Client: How does an antibody grip a mostly helical surface where small side chains and exposed backbone sit among aromatic rings and charged groups? My target is a bacterial KTSC domain-containing protein.

Target sequence: MYMNRIPVSSSNLASVGYDPGTQSLEVEFLHGGIYRYSGVPSSIYDGLMAADSHGTYFDRYVKKAGYSYQKIR

Starting Fv: VH: QVQLVQSGAEVKKPGASVKVSCKASGYTSTSRVIHWVRQAPGQGLEWMGYIIMFIDLTNYHQNFKDRVTMTRDTSISTAYMELSRLRSDDTAVYYCARLGLTTDYGLVFDPWGQGTTVTVSS VL: DIVMSQSPSSLSASVGDRVTITCKSSQSVLLEKFGLNYLAWYQQKPGKSPKLLIYWADKLDSGVPDRFSGSGSGTDFTLTISSLQPEDFATYYCQQLFDPYTFGQGTKLEIK

The two are predicted to dock like this:
Amino acid sequence: MYMNRIPVSSSNLASVGYDPGTQSLEVEFLHGGIYRYSGVPSSIYDGLMAADSHGTYFDRYVKKAGYSYQKIR
Amino acid sequence: QVQLVQSGAEVKKPGASVKVSCKASGYTSTSRVIHWVRQAPGQGLEWMGYIIMFIDLTNYHQNFKDRVTMTRDTSISTAYMELSRLRSDDTAVYYCARLGLTTDYGLVFDPWGQGTTVTVSS
Amino acid sequence: DIVMSQSPSSLSASVGDRVTITCKSSQSVLLEKFGLNYLAWYQQKPGKSPKLLIYWADKLDSGVPDRFSGSGSGTDFTLTISSLQPEDFATYYCQQLFDPYTFGQGTKLEIK
Repeated sequence: MYMNRIPVSSSNLASVGYDPGTQSLEVEFLHGGIYRYSGVPSSIYDGLMAADSHGTYFDRYVKKAGYSYQKIR
Repeated sequence: QVQLVQSGAEVKKPGASVKVSCKASGYTSTSRVIHWVRQAPGQGLEWMGYIIMFIDLTNYHQNFKDRVTMTRDTSISTAYMELSRLRSDDTAVYYCARLGLTTDYGLVFDPWGQGTTVTVSS
Repeated sequence: DIVMSQSPSSLSASVGDRVTITCKSSQSVLLEKFGLNYLAWYQQKPGKSPKLLIYWADKLDSGVPDRFSGSGSGTDFTLTISSLQPEDFATYYCQQLFDPYTFGQGTKLEIK
């Protein structure tokens, strides 16, 4: 199953996708690279989508949280 | 600060549909998630689902997924909740609420709309 | 769904009393990577929409009087009003914020 990513308005992120069935968060960066984070609760995604700054929230609550990740492109 | 203003009270017959609006004002953030919660007379709060306004993504509670449709019109900052095939036990106050983040990134429902009373009776 | 159970369902108390309301979740609401609990408390007065009181289980929302406090972690949570005032007559709800979001059934507080 492929994951749909949605464009976001951010200085750092181009698009974000989430699959609640696998708890996988995909993030595309503006300067390239797509990363998949594993074990991310859906409420973390909900907060990311509610945040005024997607990049700031992502850095604090995804990147620095220590979820396992894989570069997928 | 953000205010959520909902459409007026509705009286419906069983089998009909109702569409409630929720207009956001006073805040123009690029990110908005609007939740819908209902409260039957004398009962507690029942979460129905949400819509992510700018990407038209919805998540419905299993109990409503066959009858609820949440939509939005971003040009007027308005979310909609439509409930079809109404029954008398759908009589309730329907609230919209923003999924907000506190300054330390706590998730909250804040603010809430004033509520829309929907009465379903023969 | 995580079931939220509040106790008591209702209570009566006098102005000046200390009041405690408990909320118990069927599963932990601890966001383990941060040591913070996805739990909020709301006050609802008759005919009005809910008003946020507490988030992260123990953080007061701006403008909420400091007689309100929250405590607990994991599955067991408490809302305390240290000195009950007449305006505190309301129904109180806890809410867990792991999607899908669920509320406790409410606690109606009546002032004698």

Consultant: It has to cover the nonpolar patches without leaving buried polar groups unpaired. None of these binders has been made or assayed, so every structure and binding effect is a prediction. Numbering runs sequentially along each chain, and antibody residues are marked heavy or light.

Client: What does heavy L57S do in CDR-H2?

Consultant: Predicted binding is stronger, and this becomes the working design. Leucine only grazes target Y45, and serine only grazes target I6, while heavy R32 gains a hydrogen bond to the backbone of target A51. A polar residue may suit a position with so little to bury.

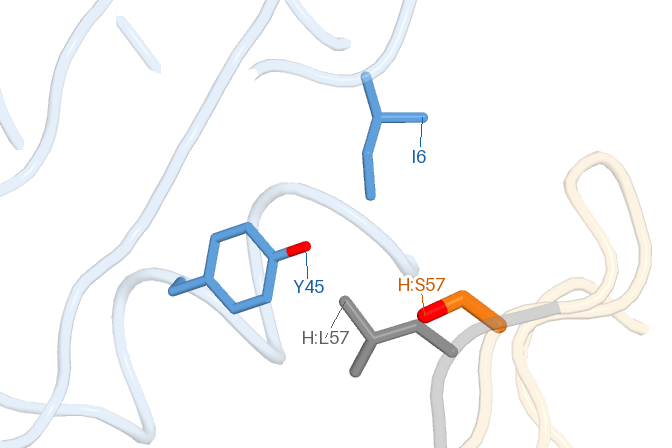
Heavy L57S beside target I6 and Y45, with the old side chain gray, the new one orange and target residues blue. Only one of the repeated predictions is pictured each time, with dashes for its possible hydrogen bonds; the description keeps to bonds found in a majority of the models.

Client: And light Y101K, in CDR-L3?

Consultant: The calculation disfavors it. Tyrosine's hydrogen bond to target D46 becomes a salt bridge, but heavy Y50 loses its hold on that aspartate, and the heavy D104 backbone loses its hydrogen bond to target Y61. The charge pair may not repay the cost of stripping water from lysine. Tyrosine stays.

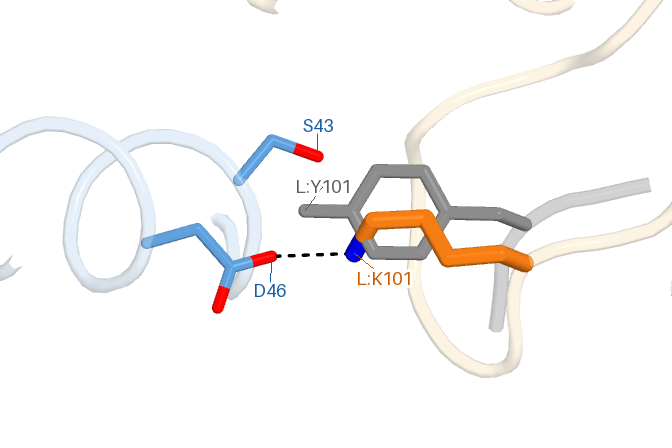
Light Y101K with target S43 and D46.

Client: What about heavy L99Y in CDR-H3?

Consultant: Predicted binding is much weaker, so leucine remains. It rests against target D46 and A50, whereas the tyrosine design cannot be placed reliably. Crowding is plausible, but there are no new contacts to confirm it.

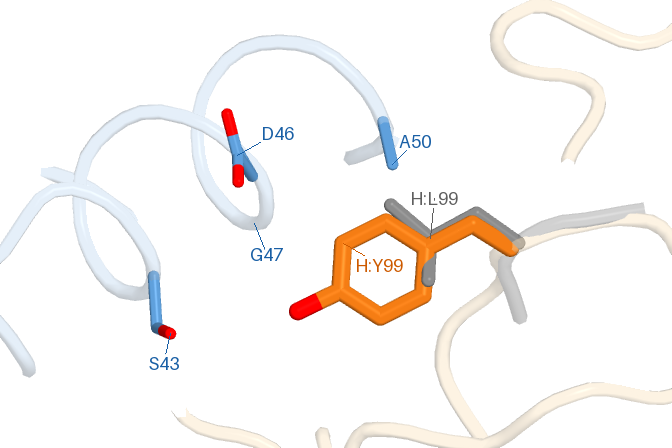
Heavy L99Y with target S43, D46, G47 and A50.

Client: How does heavy Y105G + light Y38V fare?

Consultant: It is predicted to bind far more tightly, and both edits enter the working design. In CDR-H3, tyrosine lies against target Y57, R60 and Y61, while glycine just brushes the last of these. In CDR-L1, valine keeps the contact with target S43.

Light L31 now reaches target P41, light F98 meets target S43, and the light D99 backbone bonds to target S42. Heavy Y50 and light L97 lose their hydrogen bonds to target D46 and S43, respectively. Removing two rings may let the light chain settle better, though neither edit can be credited alone.

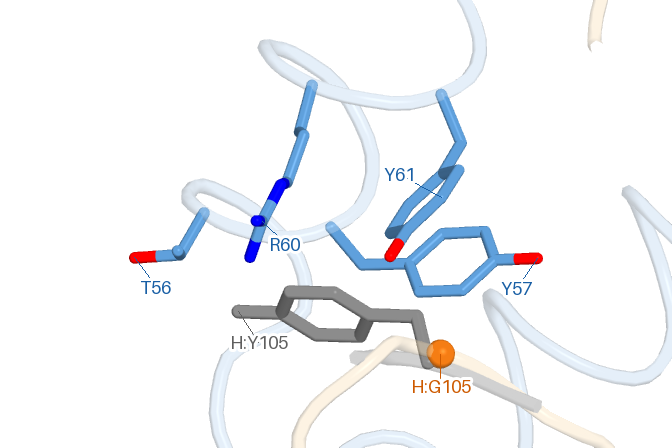
Heavy Y105G with target T56, Y57, R60 and Y61.

Client: What happens with heavy L101K?

Consultant: It is predicted to destabilize the complex greatly and is dropped. This CDR-H3 leucine covers target G47, A51 and Y57. Lysine misses the glycine, and light K33 loses a hydrogen bond to the target G66 backbone. A charged tip probably fits poorly on this largely nonpolar patch.

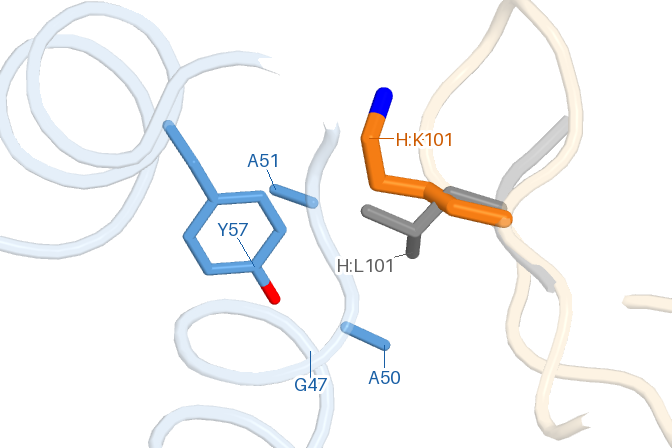
Heavy L101K with target G47, A50, A51 and Y57.

Client: And heavy S29N + light F98L?

Consultant: The calculation strongly disfavors the pair, so neither is kept. In CDR-H1, serine skims target D52, and asparagine has no lasting contact. In CDR-L3, phenylalanine's packing against target P41 and S43 gives way to a hydrogen bond between leucine's backbone and that of S43. Light V38 also leaves target S43. Losing the ring may matter, but the edits are not separated.

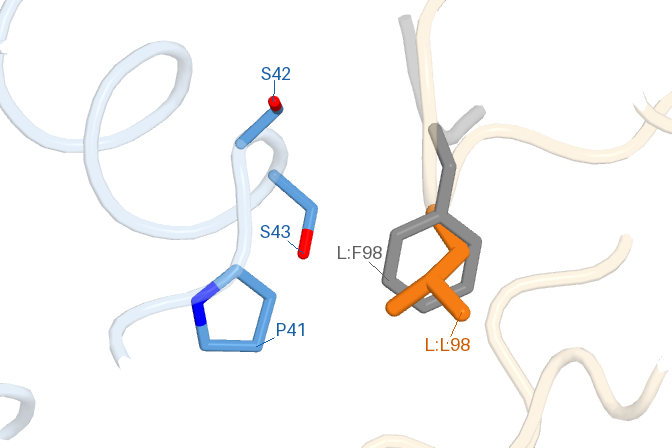
Light F98L with target P41, S42 and S43.

Client: What of heavy L99Y + heavy L101A?

Consultant: That design is predicted to bind far more weakly, and both leucines stay. Together they cover target D46, G47, A50, A51 and Y57, and their replacements yield no trustworthy bound arrangement. Shrinking the nearby side chain evidently does not rescue tyrosine.

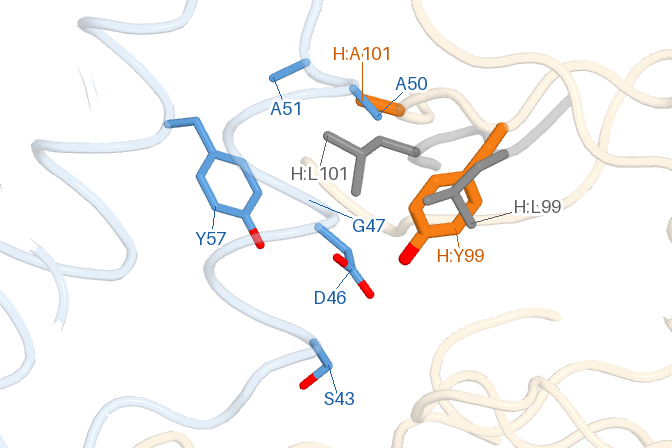
Heavy L99Y + heavy L101A with target S43, D46, G47, A50, A51 and Y57.

Client: And heavy L99F?

Consultant: Predicted binding is weaker, leaving the working design unchanged. Phenylalanine still meets target D46 and A50, and heavy R32 gains contact with target D52, but heavy L101 comes off target G47. As with tyrosine, a rigid ring may fit this helix less well than leucine does.

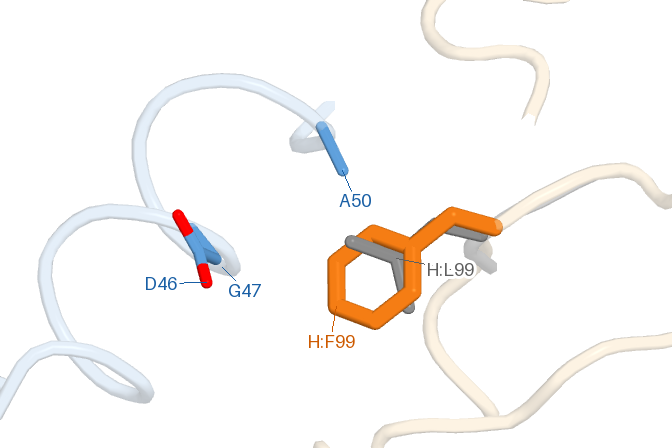
Heavy L99F with target D46, G47 and A50.

Client: What does heavy L107V do in CDR-H3?

Consultant: It is strongly disfavored by the calculation and set aside. Leucine spans target S43 and D46, while valine reaches only the aspartate. Heavy V33, heavy L101 and light K33 also lose contacts with target A50, G47 and G66, respectively. Leucine's extra reach may help seat several loops.

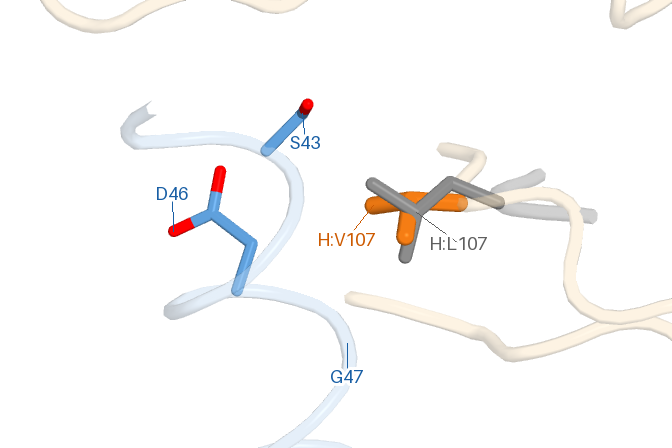
Heavy L107V with target S43, D46 and G47.

Client: How about heavy I55F + light F98Y?

Consultant: Predicted binding is much weaker, and neither edit carries forward. In CDR-H2, isoleucine touches target I6, and phenylalanine extends that to P7, V8 and M49. The light-chain tyrosine keeps target P41 but trades packing against target S43 for backbone hydrogen bonds to S42 and S43. These added contacts do not explain the result, and either edit could be responsible.

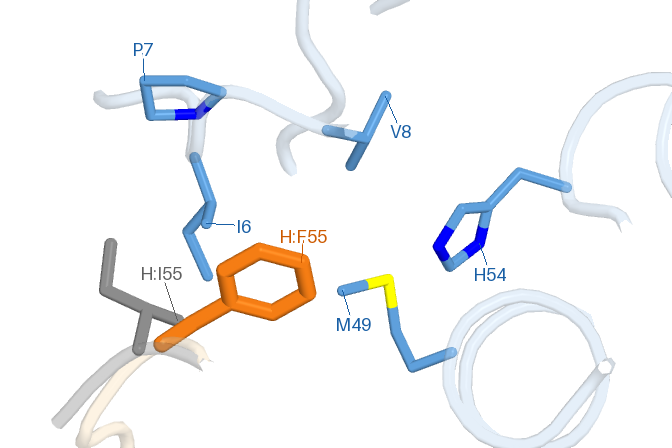
Heavy I55F with target I6, P7, V8, M49 and H54.

Client: And heavy S29Q + light L97Y?

Consultant: Together they are predicted to destabilize the complex sharply, so the working design stands. Before and after, heavy position 29 only skims target D52, and light position 97, in CDR-L3, only skims target S43. The effect may be indirect: light V38 and light F98 both lose target S43, and heavy L101 loses target G47.

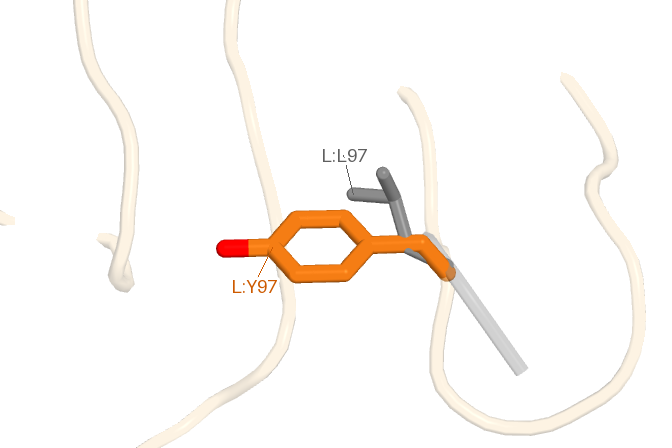
Light L97Y, with no target residue near enough to draw.

Client: What about heavy I55A?

Consultant: The calculation favors it, and it joins the working design. Alanine keeps isoleucine's contact with target I6, while heavy R32 gains packing against target D52 and a hydrogen bond to its backbone. A methyl group seems sufficient here, and less bulk may let the neighboring loop approach.

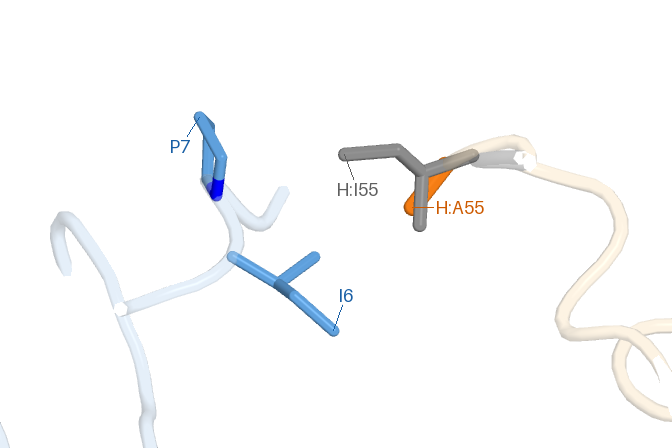
Heavy I55A with target I6 and P7.

Client: How does light F34R + light Y101M compare?

Consultant: It is predicted to bind much more weakly and is not retained. In CDR-L1, arginine preserves phenylalanine's contacts with target Y61 and A65 and adds a hydrogen bond to the target R60 backbone. Methionine, however, hardly reaches target D46, where tyrosine supplies a hydrogen bond. Depriving that carboxylate of a partner is a plausible cost, though arginine may contribute too.

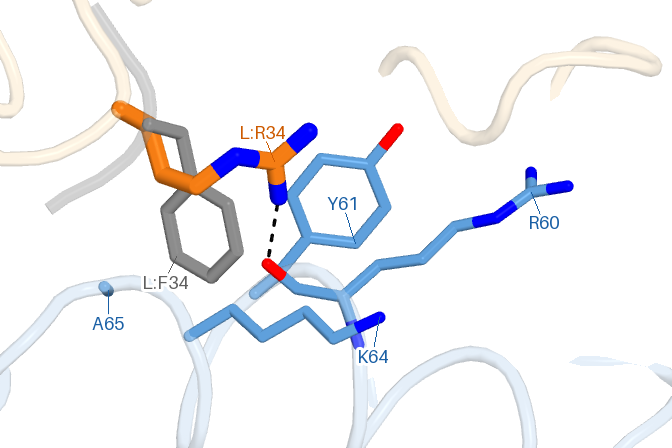
Light F34R with target R60, Y61, K64 and A65, the old binder overlaid on the new pose.

Client: And light F34I + light F98H?

Consultant: Predicted binding is weaker, so both phenylalanines stay. Isoleucine holds target Y61 but loses target A65. Histidine gives up packing against target P41 and S43 for a backbone hydrogen bond with that serine, and light D99 loses its backbone bond to target S42. Reduced nonpolar coverage at either position could account for it.

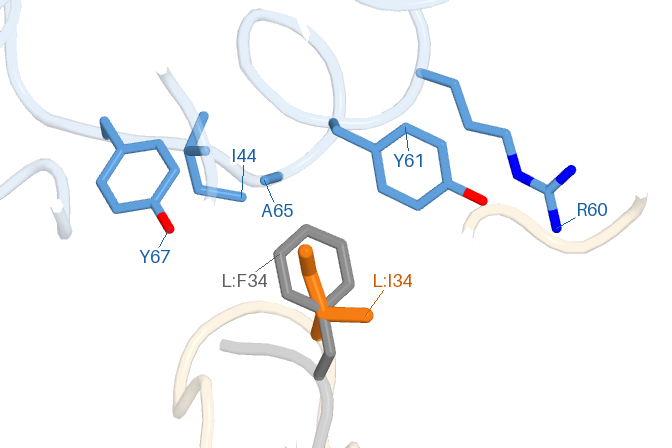
Light F34I with target I44, R60, Y61, A65 and Y67.

Client: What does heavy S57K do?

Consultant: Predicted binding is essentially unchanged, and serine is kept. In the working design serine rests against target I6, and lysine does the same. With both tolerated and leucine less favored earlier, polarity may matter more here than length.

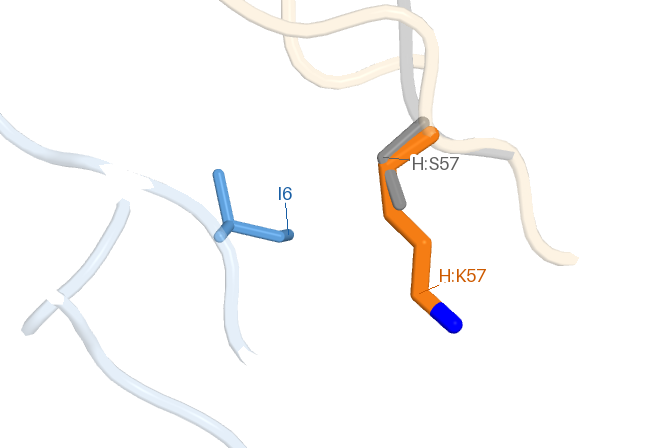
Heavy S57K with target I6.

Client: And heavy L99Y + light F34S?

Consultant: The calculation strongly disfavors it, and neither edit is adopted. Leucine contacts target D46 and A50, and phenylalanine contacts target Y61 and A65, but the edited antibody has no dependable placement. Heavy L99Y alone behaves this way too, so the serine's effect is unknown.

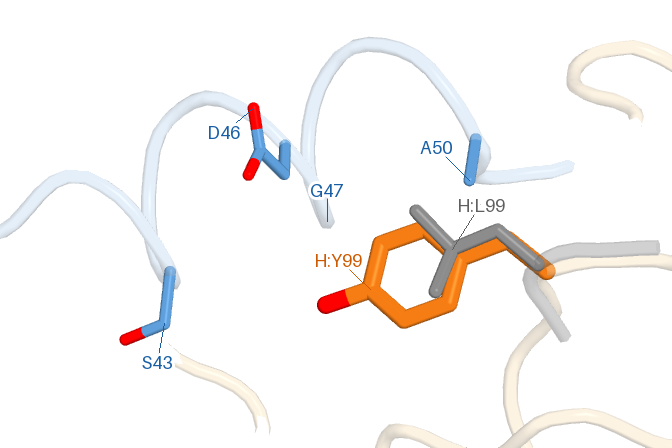
Heavy L99Y with target S43, D46, G47 and A50.

Client: Which design comes out best overall?

Consultant: The one carrying heavy I55A + heavy L57S + heavy Y105G + light Y38V. It is predicted to bind far more tightly than the start, with a confidently modelled interface.

Its sequence: VH: QVQLVQSGAEVKKPGASVKVSCKASGYTSTSRVIHWVRQAPGQGLEWMGYIIMFADSTNYHQNFKDRVTMTRDTSISTAYMELSRLRSDDTAVYYCARLGLTTDGGLVFDPWGQGTTVTVSS VL: DIVMSQSPSSLSASVGDRVTITCKSSQSVLLEKFGLNVLAWYQQKPGKSPKLLIYWADKLDSGVPDRFSGSGSGTDFTLTISSLQPEDFATYYCQQLFDPYTFGQGTKLEIK

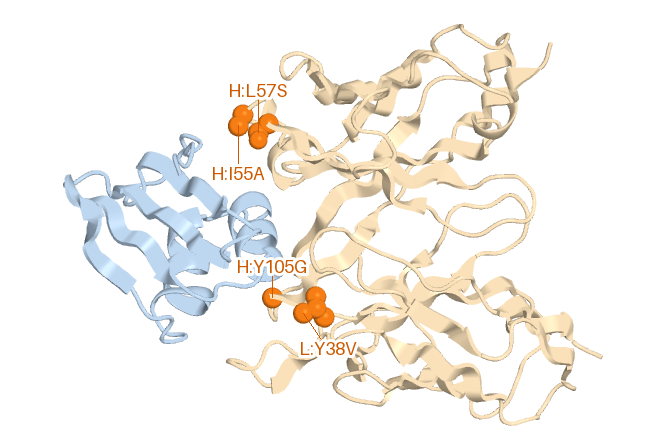
The final complex, with the target pale blue, the binder pale orange and side chains that differ from the start as orange spheres.

Client: So what does this target want from a binder?

Consultant: The predictions favor leucines at heavy 99, 101 and 107, lying along the target from S43 to A51. Around them, they favor keeping light F98 against target P41 and S43, and light F34 against target Y61 and A65, although the evidence for those rings comes only from paired edits. Hydrogen bonds complete the site: light Y101 to target D46, heavy R32 to the target backbone at A51 and D52, and light K33 to the target G66 backbone.

Elsewhere they favor alanine at heavy 55, a polar residue at heavy 57, and glycine at heavy 105 together with valine at light 38. They argue against aromatic rings at heavy 99, lysine at heavy 101 or light 101, and shortening heavy 107. On this surface, an extra contact or salt bridge does not by itself mean stronger predicted binding.